# Redesigning an antibody against 5-carboxymethyl-2-hydroxymuconate isomerase

The target was bacterial 5-carboxymethyl-2-hydroxymuconate isomerase: MPHIIVEYSKNLEAGHAIQPMIEKMHAALAQEGVDQSRIKTRAIALDHYVVGDKGNAGAMCHITLLLLEGRDDATKNKYGAPLHEIAVQTLSSKALSVAVTLEVRDMQAASYLV

The starting antibody Fv, with heavy (HC) and light (LC) chains each numbered sequentially: VH: QVQLQQSDAELVKPGASVKISCKASGYTFTKYYMHWAKQKPEQGLEWIGYIVILNGLAKYNEKFKGKATLTADKSSSTAYMQLNSLTSEDSAVYFCKRHFPGHWGQGTTLTVSS VL: DIQMTQSPASLSVSVGETVTITCRASENVGKSVAWYQQKQGKSPQLLVYAASVLADGVPSRFSGSGSGTQYSLKINSLQSEDFGSYYCQHSSDDFWTFGGGTRLEIK

Predicted starting complex, target first:
């Protein structure tokens, strides 16, 4: 039941193909043996953002990978690191430095409904 | 850019041991498993095993238990494979491979000859 | 362990032909299948992952397909640079298996 949620500053849409990027993330997680039919992947463009000391002249992309609880740190790293790398490689730009971050978070099984 | 640089070719006598190195750069070494594979001349790829860099735990293809020992040094970002009790059957090219997505070392040729 | 049975073992084909290489898993691998190309004397290179997703920089004449236990790699309009060996590999768990390989020779 993984969710891949990509939040990015709208200034990244010029010159970058966001839909292909999240499709690669979706496939990367599927390659790890996660049932592809259960993965939900989405990107959200942010109209309003402040990036560190650069304000709205900066750029950001934050990836949240939501997994059902019970995986150890090594497994979380195995799943998360390729997603971060895909974003770094896709969003690298000579003109715009992008802050790319990722966090893996547990969903509580007791309250997750399908 | 991700790079896996393996140690130079080895020519060794039967009964000896060898330690092949794989130095990683361009990514966070502890976030990915490292895999090793064997390829004899004009033959297919055999998976040897992997090491979880984060915690040092290794898992082996049953065929290679007792033959191969996988280790890593986090401070130098280097993975190692030691092969013991060498015979002519161990003559092959050995690859390190980062856990997905798809980065391979250049290979290390091992020749075991009396 | 999950076994990957790859066929054919070798092919001799002409430039411009279409080639299909197949790989059968001994159990369901849930599309966690990658395909690699290996030129003689070189490291394997990723072509396809998640059964059907092309890796960056791979020409569109390559395509992967399959589900469950049956997977294939197709090369349309073969080019001279496509000769070499091809391997399937499952990663449905952490214990990987490669297919036996297909040696593709250009006539």
């Amino acid at each position: 039941m993984p969710h891949i949620i990509v939040e990015y500053s709208k200034n990244l849409e010029a010159g970058h193909a966001i839909q292909p990027m999240i499709e690669k993330m979706h496939a990367a997680l599927a390659q790890e043996g996660v049932d592809q039919s259960r993965i939900k992947t989405r990107a959200i463009a942010l109209d309003h953002y402040v990036v560190g000391d650069k304000g709205n002249a900066g750029a950001m992309c934050h990836i949240t990978l939501l997994l059902l609880e019970g995986r150890d740190d090594a497994t979380k790293n195995k799943y998360g690191a390729p997603l971060h790398e895909i974003a770094v490689q896709t969003l690298s730009s000579k003109a715009l430095s992008v802050a790319v971050t990722l966090e893996v978070r547990d969903m509580q099984a007791a309250s997750y409904l399908v | 850019q991700v790079q896996l640089q393996q140690s130079d070719a080895e020519l060794v006598k039967p009964g000896a041991s060898v330690k092949i190195s794989c130095k990683a750069s361009g990514y966070t070494f502890t976030k990915y498993y490292m895999h090793w594979a064997k390829q004899k001349p004009e033959q297919g790829l055999e998976w040897i095993g992997y090491i979880v860099i984060l915690n040092g735990l290794a898992k082996y293809n049953e065929k290679f238990k007792g033959k191969a020992t996988l280790t890593a040094d986090k401070s130098s970002s280097t993975a190692y494979m030691q092969l013991n009790s060498l015979t002519s059957e161990d003559s092959a090219v050995y690859f390190c491979k980062r856990h997905f997505p798809g980065h391979w070392g250049q290979g290390t040729t091992l020749t075991v000859s009396s | 362990d999950i076994q990957m049975t790859q066929s054919p073992a070798s092919l001799s084909v002409s430039v411009g032909e279409t080639v299909t290489i197949t790989c059968r898993a001994s159990e369901n691998v849930g599309k966690s299948v990658a395909w690699y190309q290996q030129k003689q004397g070189k490291s394997p290179q990723l072509l396809v992952y998640a059964a059907s997703v092309l890796a960056d920089g791979v020409p569109s004449r390559f395509s992967g397909s399959g589900s469950g236990t049956q997977y294939s790699l197709k090369i349309n309009s073969l080019q001279s640079e496509d000769f070499g060996s091809y391997y399937c590999q499952h990663s449905s768990d952490d214990f990987w298996t490669f297919g036996g390989g297909t040696r593709l020779e250009i006539k």

Structures and binding effects alike were predicted by computer rather than measured.

1. The first design combined HC H99F, HC P101L and LC D93G. HC H99 had hydrogen-bonded to target E32 and rested against K78, HC P101 had met target P82, and LC D93 had no stable partner. The takeaway was that predicted binding deteriorated, so the starting design remained the reference. The antibody shifted, bringing HC F99 against target P82 and E85, perhaps because phenylalanine cannot supply histidine's hydrogen bond.

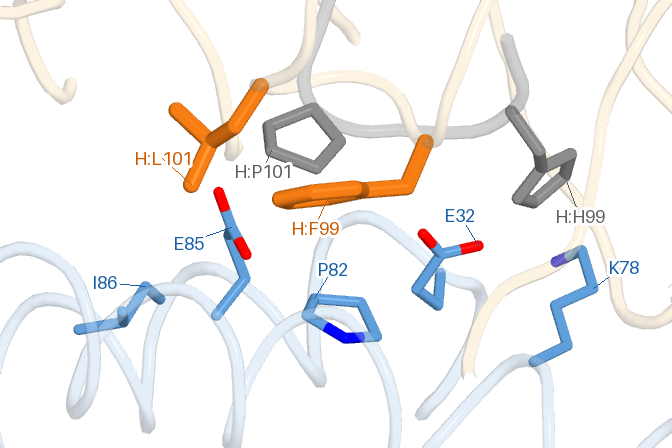
HC H99F and P101L with target E32, K78, P82, E85 and I86, showing old side chains in gray, new ones in orange and target residues in blue. Throughout, dashed lines are the polar contacts of just the one model drawn; the text counts only contacts that most of the models share.

2. Next came HC L54M and F100S. The leucine had touched target D73 and A74, and the phenylalanine target A28, Q31 and P82. The computed verdict was inconsequential, and neither substitution was kept. HC M54 lay against target D73 and N77, while HC S100 only grazed the surface. The contacts did not explain why losing the ring cost so little.

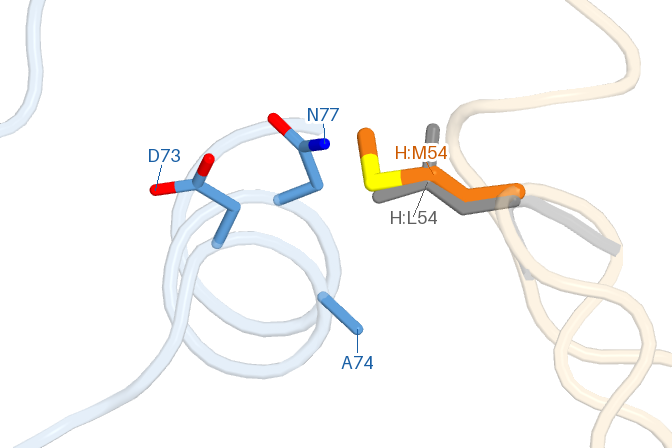
HC L54M with target D73, A74 and N77.

3. HC Y32L accompanied LC K31N and V33L. The tyrosine had covered target A81 and P82, hydrogen-bonding to E85 and the A81 backbone, while both LC residues had brushed target Q31. This design was predicted to outperform the reference and replaced it. HC L32 settled against target A81, P82 and E85, and HC K31 moved from target N77 to A81, H84 and E85. With the LC positions still peripheral, leucine's fit on this helix was a plausible cause.

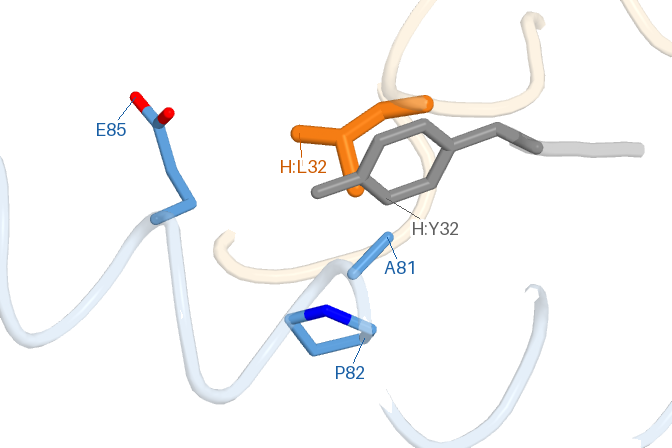
HC Y32L with target A81, P82 and E85.

4. HC Y27E joined LC V53A and S91F. HC Y27 had skimmed target E85, LC V53 had touched target A27, and LC S91 had hydrogen-bonded to the backbone and side chain of target Q31. Per the model, binding moved sharply downward. LC F91 leaned on target Q31 without those bonds, and the pose shifted, suggesting that bulk was a poor replacement for a well-placed hydroxyl.

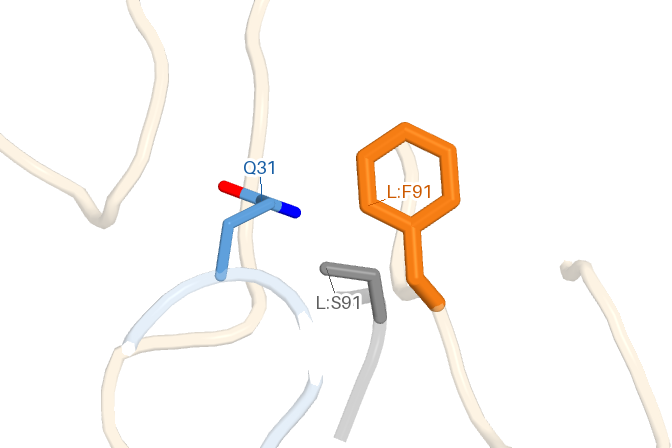
LC S91F with target Q31.

5. HC K31D was paired with HC F100I. The lysine had contacted target A81 and H84 and formed a salt bridge with E85, while the phenylalanine had spanned target A28 and P82. Modeling suggested that the antibody lost much of its affinity. HC D31 put a negative charge near target E85, and HC I100 traded target A28 for E85. Repulsion or altered packing could have contributed.

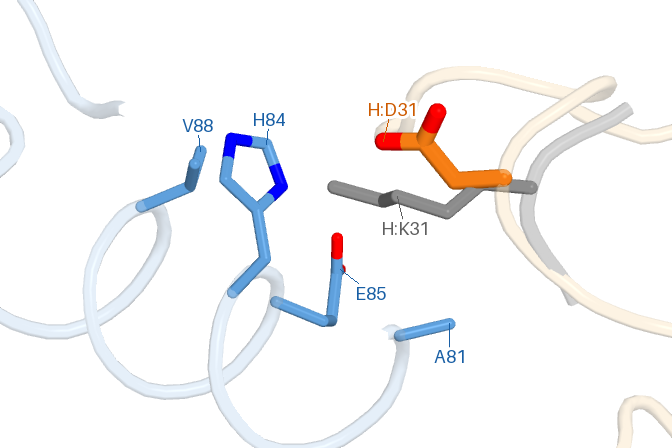
HC K31D with target A81, H84, E85 and V88.

6. HC K31R changed the same lysine, alongside LC N31S and S92R. LC N31 had lightly touched target Q31 and Q36, and LC S92 target E32 and G33. The upshot was that predicted binding held steady, and the reference stayed. HC R31 retained only packing against target H84, while LC S31 met target Q36, so losses and gains may have balanced.

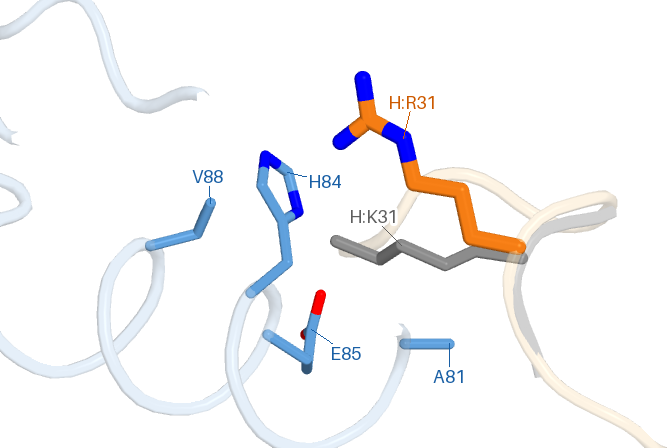
HC K31R with target A81, H84, E85 and V88.

7. HC H99F and F100I replaced the histidine bonded to target E32 and the ring lying on target A28 and P82. The model judged the pair strongly detrimental. Both new side chains found packing partners, but the hydrogen bond disappeared and HC K31 lost its hold on target A81, H84 and E85. Nonpolar contact apparently could not compensate.

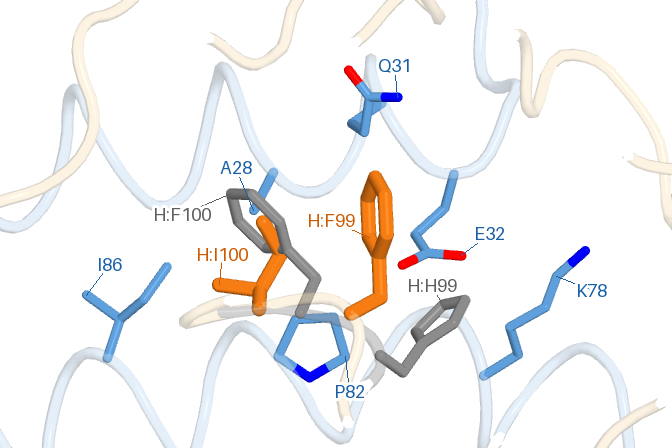
HC F100I and H99F with target A28, Q31, E32, K78, P82 and I86.

8. HC L32V came with LC V53T. The leucine had rested on target A81, P82 and E85, and the LC valine on target A27. The design was predicted to underperform the reference. LC T53 kept its contact, but HC V32 only skimmed target N77 and A81, and HC K31 lost contacts too. Valine was probably too short to fill the space.

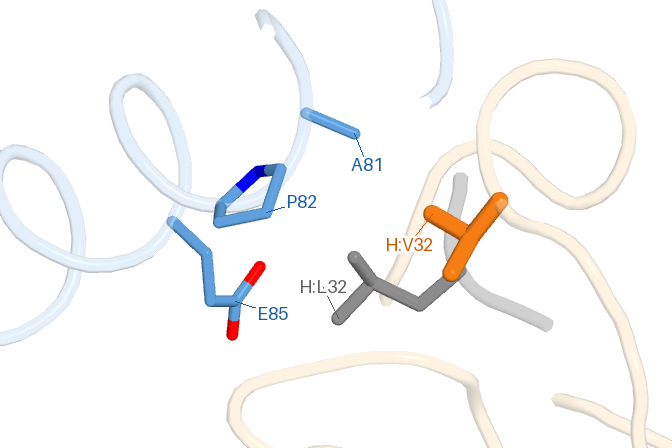
HC L32V with target A81, P82 and E85.

9. HC Y27H, at the fringe of target E85, was combined with LC S32N and A50W. LC S32 had hydrogen-bonded to the target backbone at A30 and G33, while LC A50 had met target A27 and Q31. Modeled binding fell steeply. No reliable pose emerged, leaving new contacts unknown, though tryptophan may have crowded a site that suited alanine.

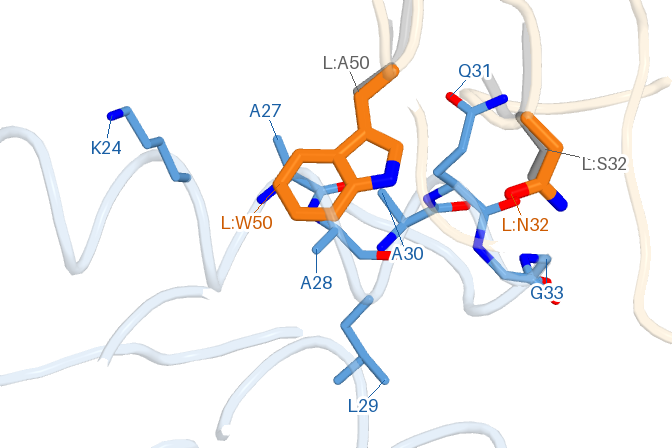
LC A50W and S32N laid onto the reference pose, with target A27, A30, Q31 and G33.

10. HC R98V accompanied LC L33Y and Y49Q. The arginine had formed a salt bridge with target E85, LC L33 had grazed target Q31, and LC Y49 had touched target A27. Modeling suggested that the antibody retained its affinity, and the reference was unchanged. HC V98 made no lasting contact, while HC F100 moved onto target E85 and the HC G26 backbone bonded to target Q89, possibly offsetting the lost bridge.

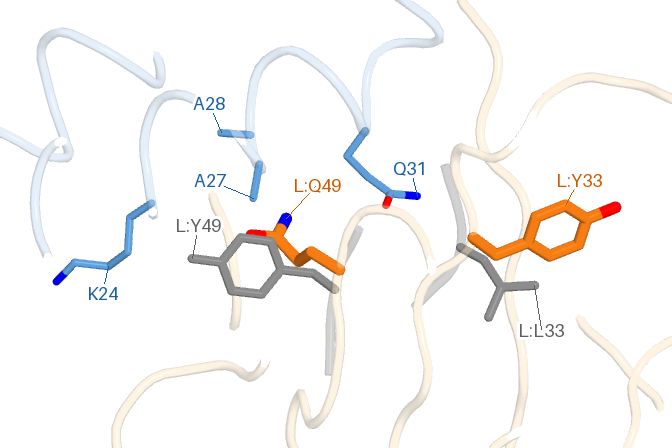
LC Y49Q and L33Y with target K24, A27, A28 and Q31.

11. HC Y27W, Y33R and H99R were tried together. The old residues had, respectively, brushed target E85, rested on K78 and hydrogen-bonded to E32. The takeaway was a large deterioration in predicted binding. The model could not place the antibody with confidence. One possibility was that the arginines brought too much bulk and positive charge near target K78.

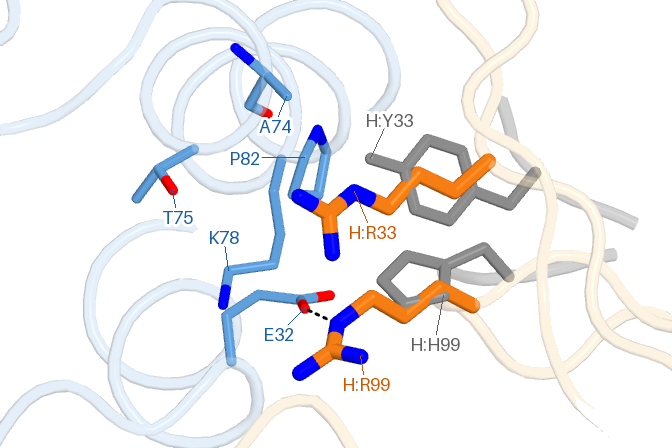
HC H99R and Y33R with target E32, A74, T75, K78 and P82.

12. This design carried LC N31T, A50Y and S92Y. The alanine had sat against target A27 with a backbone hydrogen bond to Q31, while the others had made only glancing contact. The computed verdict was strongly detrimental. Yet LC Y50 kept alanine's contacts and added target A30 and Q36, and LC Y92 reached target G33. These contacts did not account for the loss.

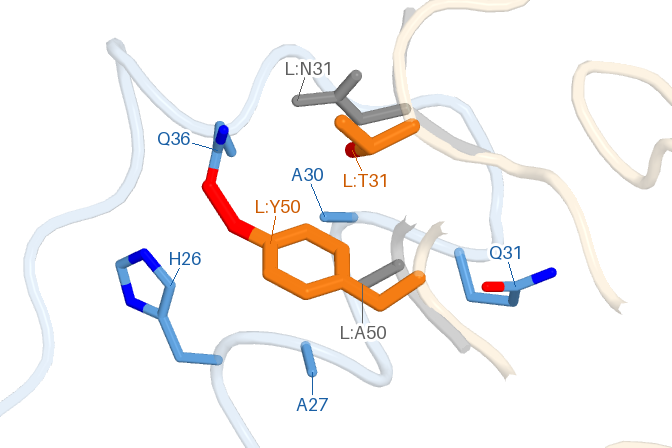
LC A50Y and N31T with target H26, A27, A30, Q31 and Q36.

13. HC K31D returned, now with HC Y33L. The lysine had engaged target A81, H84 and E85, and the tyrosine target K78. The design was predicted to outperform the reference and took its place. HC L33 still touched target K78, now joined by HC Y50, and HC V52 reached target A74 and N77. The smaller leucine may have let these neighbors approach. HC D31 again sat near the like-charged target E85, so repulsion alone seemed unlikely to explain design 5.

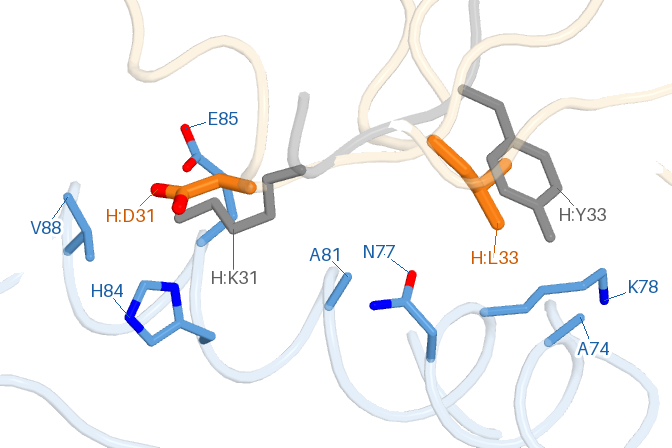
HC K31D and Y33L with target A74, N77, K78, A81, H84 and E85.

14. HC N55L and L57D were combined with LC S32G. HC N55 had lacked a stable partner, HC L57 had grazed target D73 and A74, and LC S32 had hydrogen-bonded to the target backbone at A30, Q31 and G33. Per the model, binding moved upward, making this the reference. HC L55 lay against target D73, and LC D94 gained a salt bridge with target K78. These gains may have outweighed the serine's lost bonds.

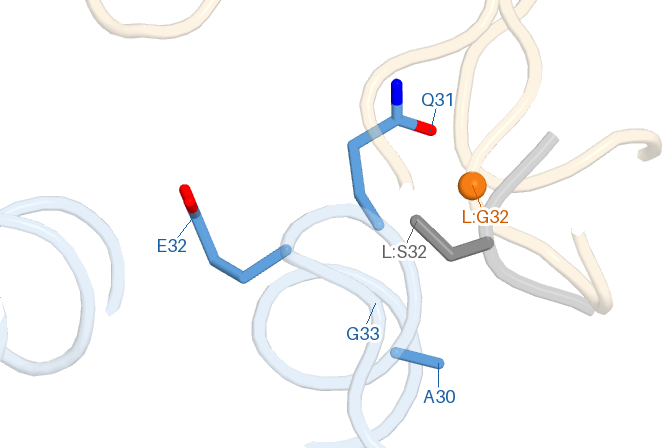
LC S32G with target A30, Q31, E32 and G33.

15. LC S92G and D94E altered a serine that had skimmed target Q31, E32 and G33, and the aspartate paired with target K78. Modeling suggested that affinity was retained, and neither substitution was adopted. LC E94 lost the salt bridge, but the LC G92 backbone hydrogen-bonded to target K78 and LC D93 to target Y79, plausibly an even trade.

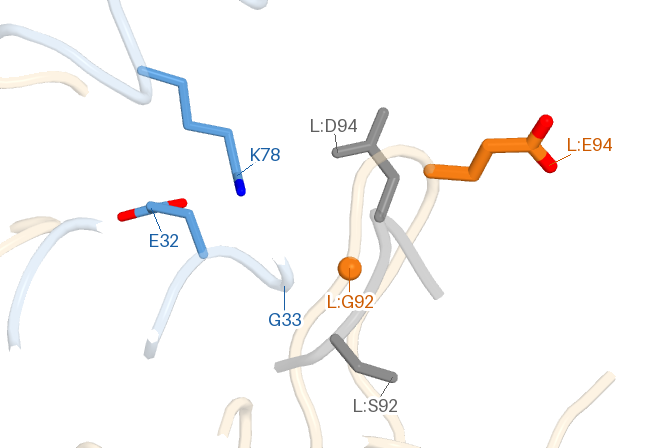
LC S92G and D94E with target E32, G33 and K78.

16. HC D31G and Y50P came with LC S92D. HC D31 had sat near target E85, HC Y50 against target K78, and LC S92 loosely beside target Q31 to G33. The upshot was far weaker predicted binding. The LC D92 backbone bonded to target K78, but HC P50 made no stable contact and HC K59 lost its bonds to target D72 and T75. Proline may have distorted the strand supporting that region.

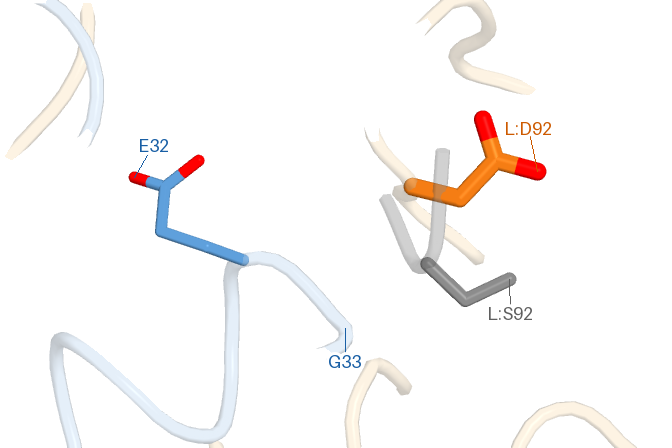
LC S92D with target E32 and G33.

17. HC Y50D and F100H joined LC D56G. The tyrosine had touched target K78, the phenylalanine had covered target A28, P82, E85 and I86, and the aspartate had formed a salt bridge with target K24. The model judged the combination highly detrimental. It found no dependable pose, perhaps because hydrophobic packing and a charge pair were disturbed together.

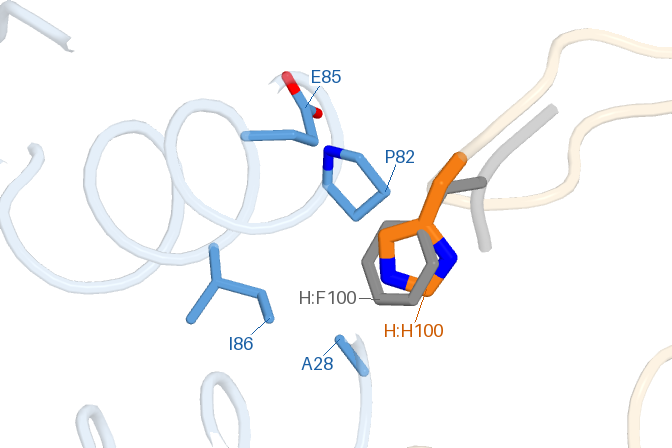
HC F100H laid onto the reference pose, with target A28, P82, E85 and I86.

18. LC D56K, S91D and D93M replaced residues that had, respectively, paired with target K24, hydrogen-bonded to Q31 and brushed E32. The design was predicted to underperform the reference by a wide margin. LC K56 lost contact, LC M93 touched target T75, and LC D91 took over the bridge to target K78 from LC D94 while sitting near the acidic target E32. Losing the bonds to target K24 and Q31 probably outweighed the gains.

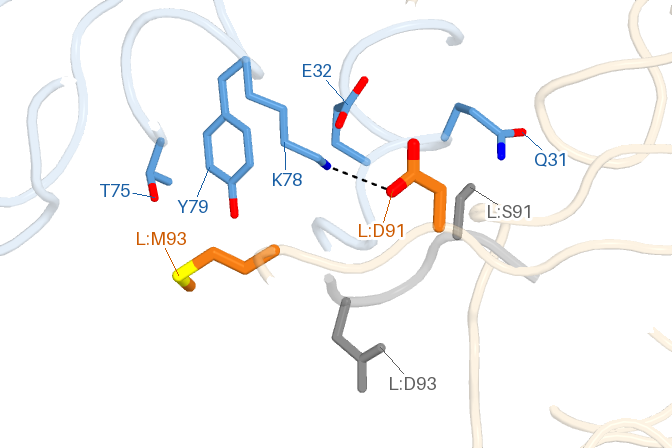
LC S91D and D93M with target Q31, E32, T75, K78 and Y79.

Design 14 was the best overall, with a confidently modeled interface and far better predicted binding than the start. It carried HC K31D, Y32L, Y33L, N55L and L57D, plus LC K31N, S32G and V33L.

Its sequence was: VH: QVQLQQSDAELVKPGASVKISCKASGYTFTDLLMHWAKQKPEQGLEWIGYIVILLGDAKYNEKFKGKATLTADKSSSTAYMQLNSLTSEDSAVYFCKRHFPGHWGQGTTLTVSS VL: DIQMTQSPASLSVSVGETVTITCRASENVGNGLAWYQQKQGKSPQLLVYAASVLADGVPSRFSGSGSGTQYSLKINSLQSEDFGSYYCQHSSDDFWTFGGGTRLEIK

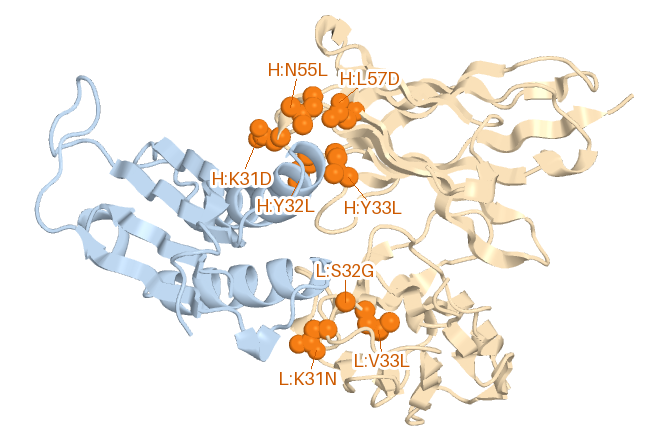
The whole final complex, with the target in pale blue, the antibody in pale orange and side chains that differ from the start as orange spheres.

For this target, the predictions favored hydrophobic side chains along the helix from D73 to I86: leucines at HC 32, 33 and 55, supported by HC Y50, V52 and F100. Around them, they favored specific polar partners: HC H99 for target E32, LC S91 for target Q31, LC D56 for target K24, and HC K59 for target D72. Small residues at LC 32 and 50 suited the surface around target A27 to Q31. The salt bridges from HC R98 and LC D94 appeared replaceable when other contacts formed.

The predictions disfavored designs that replaced HC H99, HC Y50, LC S91 or LC D56, put a large aromatic at LC 50, or shortened HC 32 to valine. HC 100 was less clear-cut, since serine was tolerated while isoleucine and histidine appeared only in much poorer designs. Because substitutions always came in groups, each of these preferences remained an inference.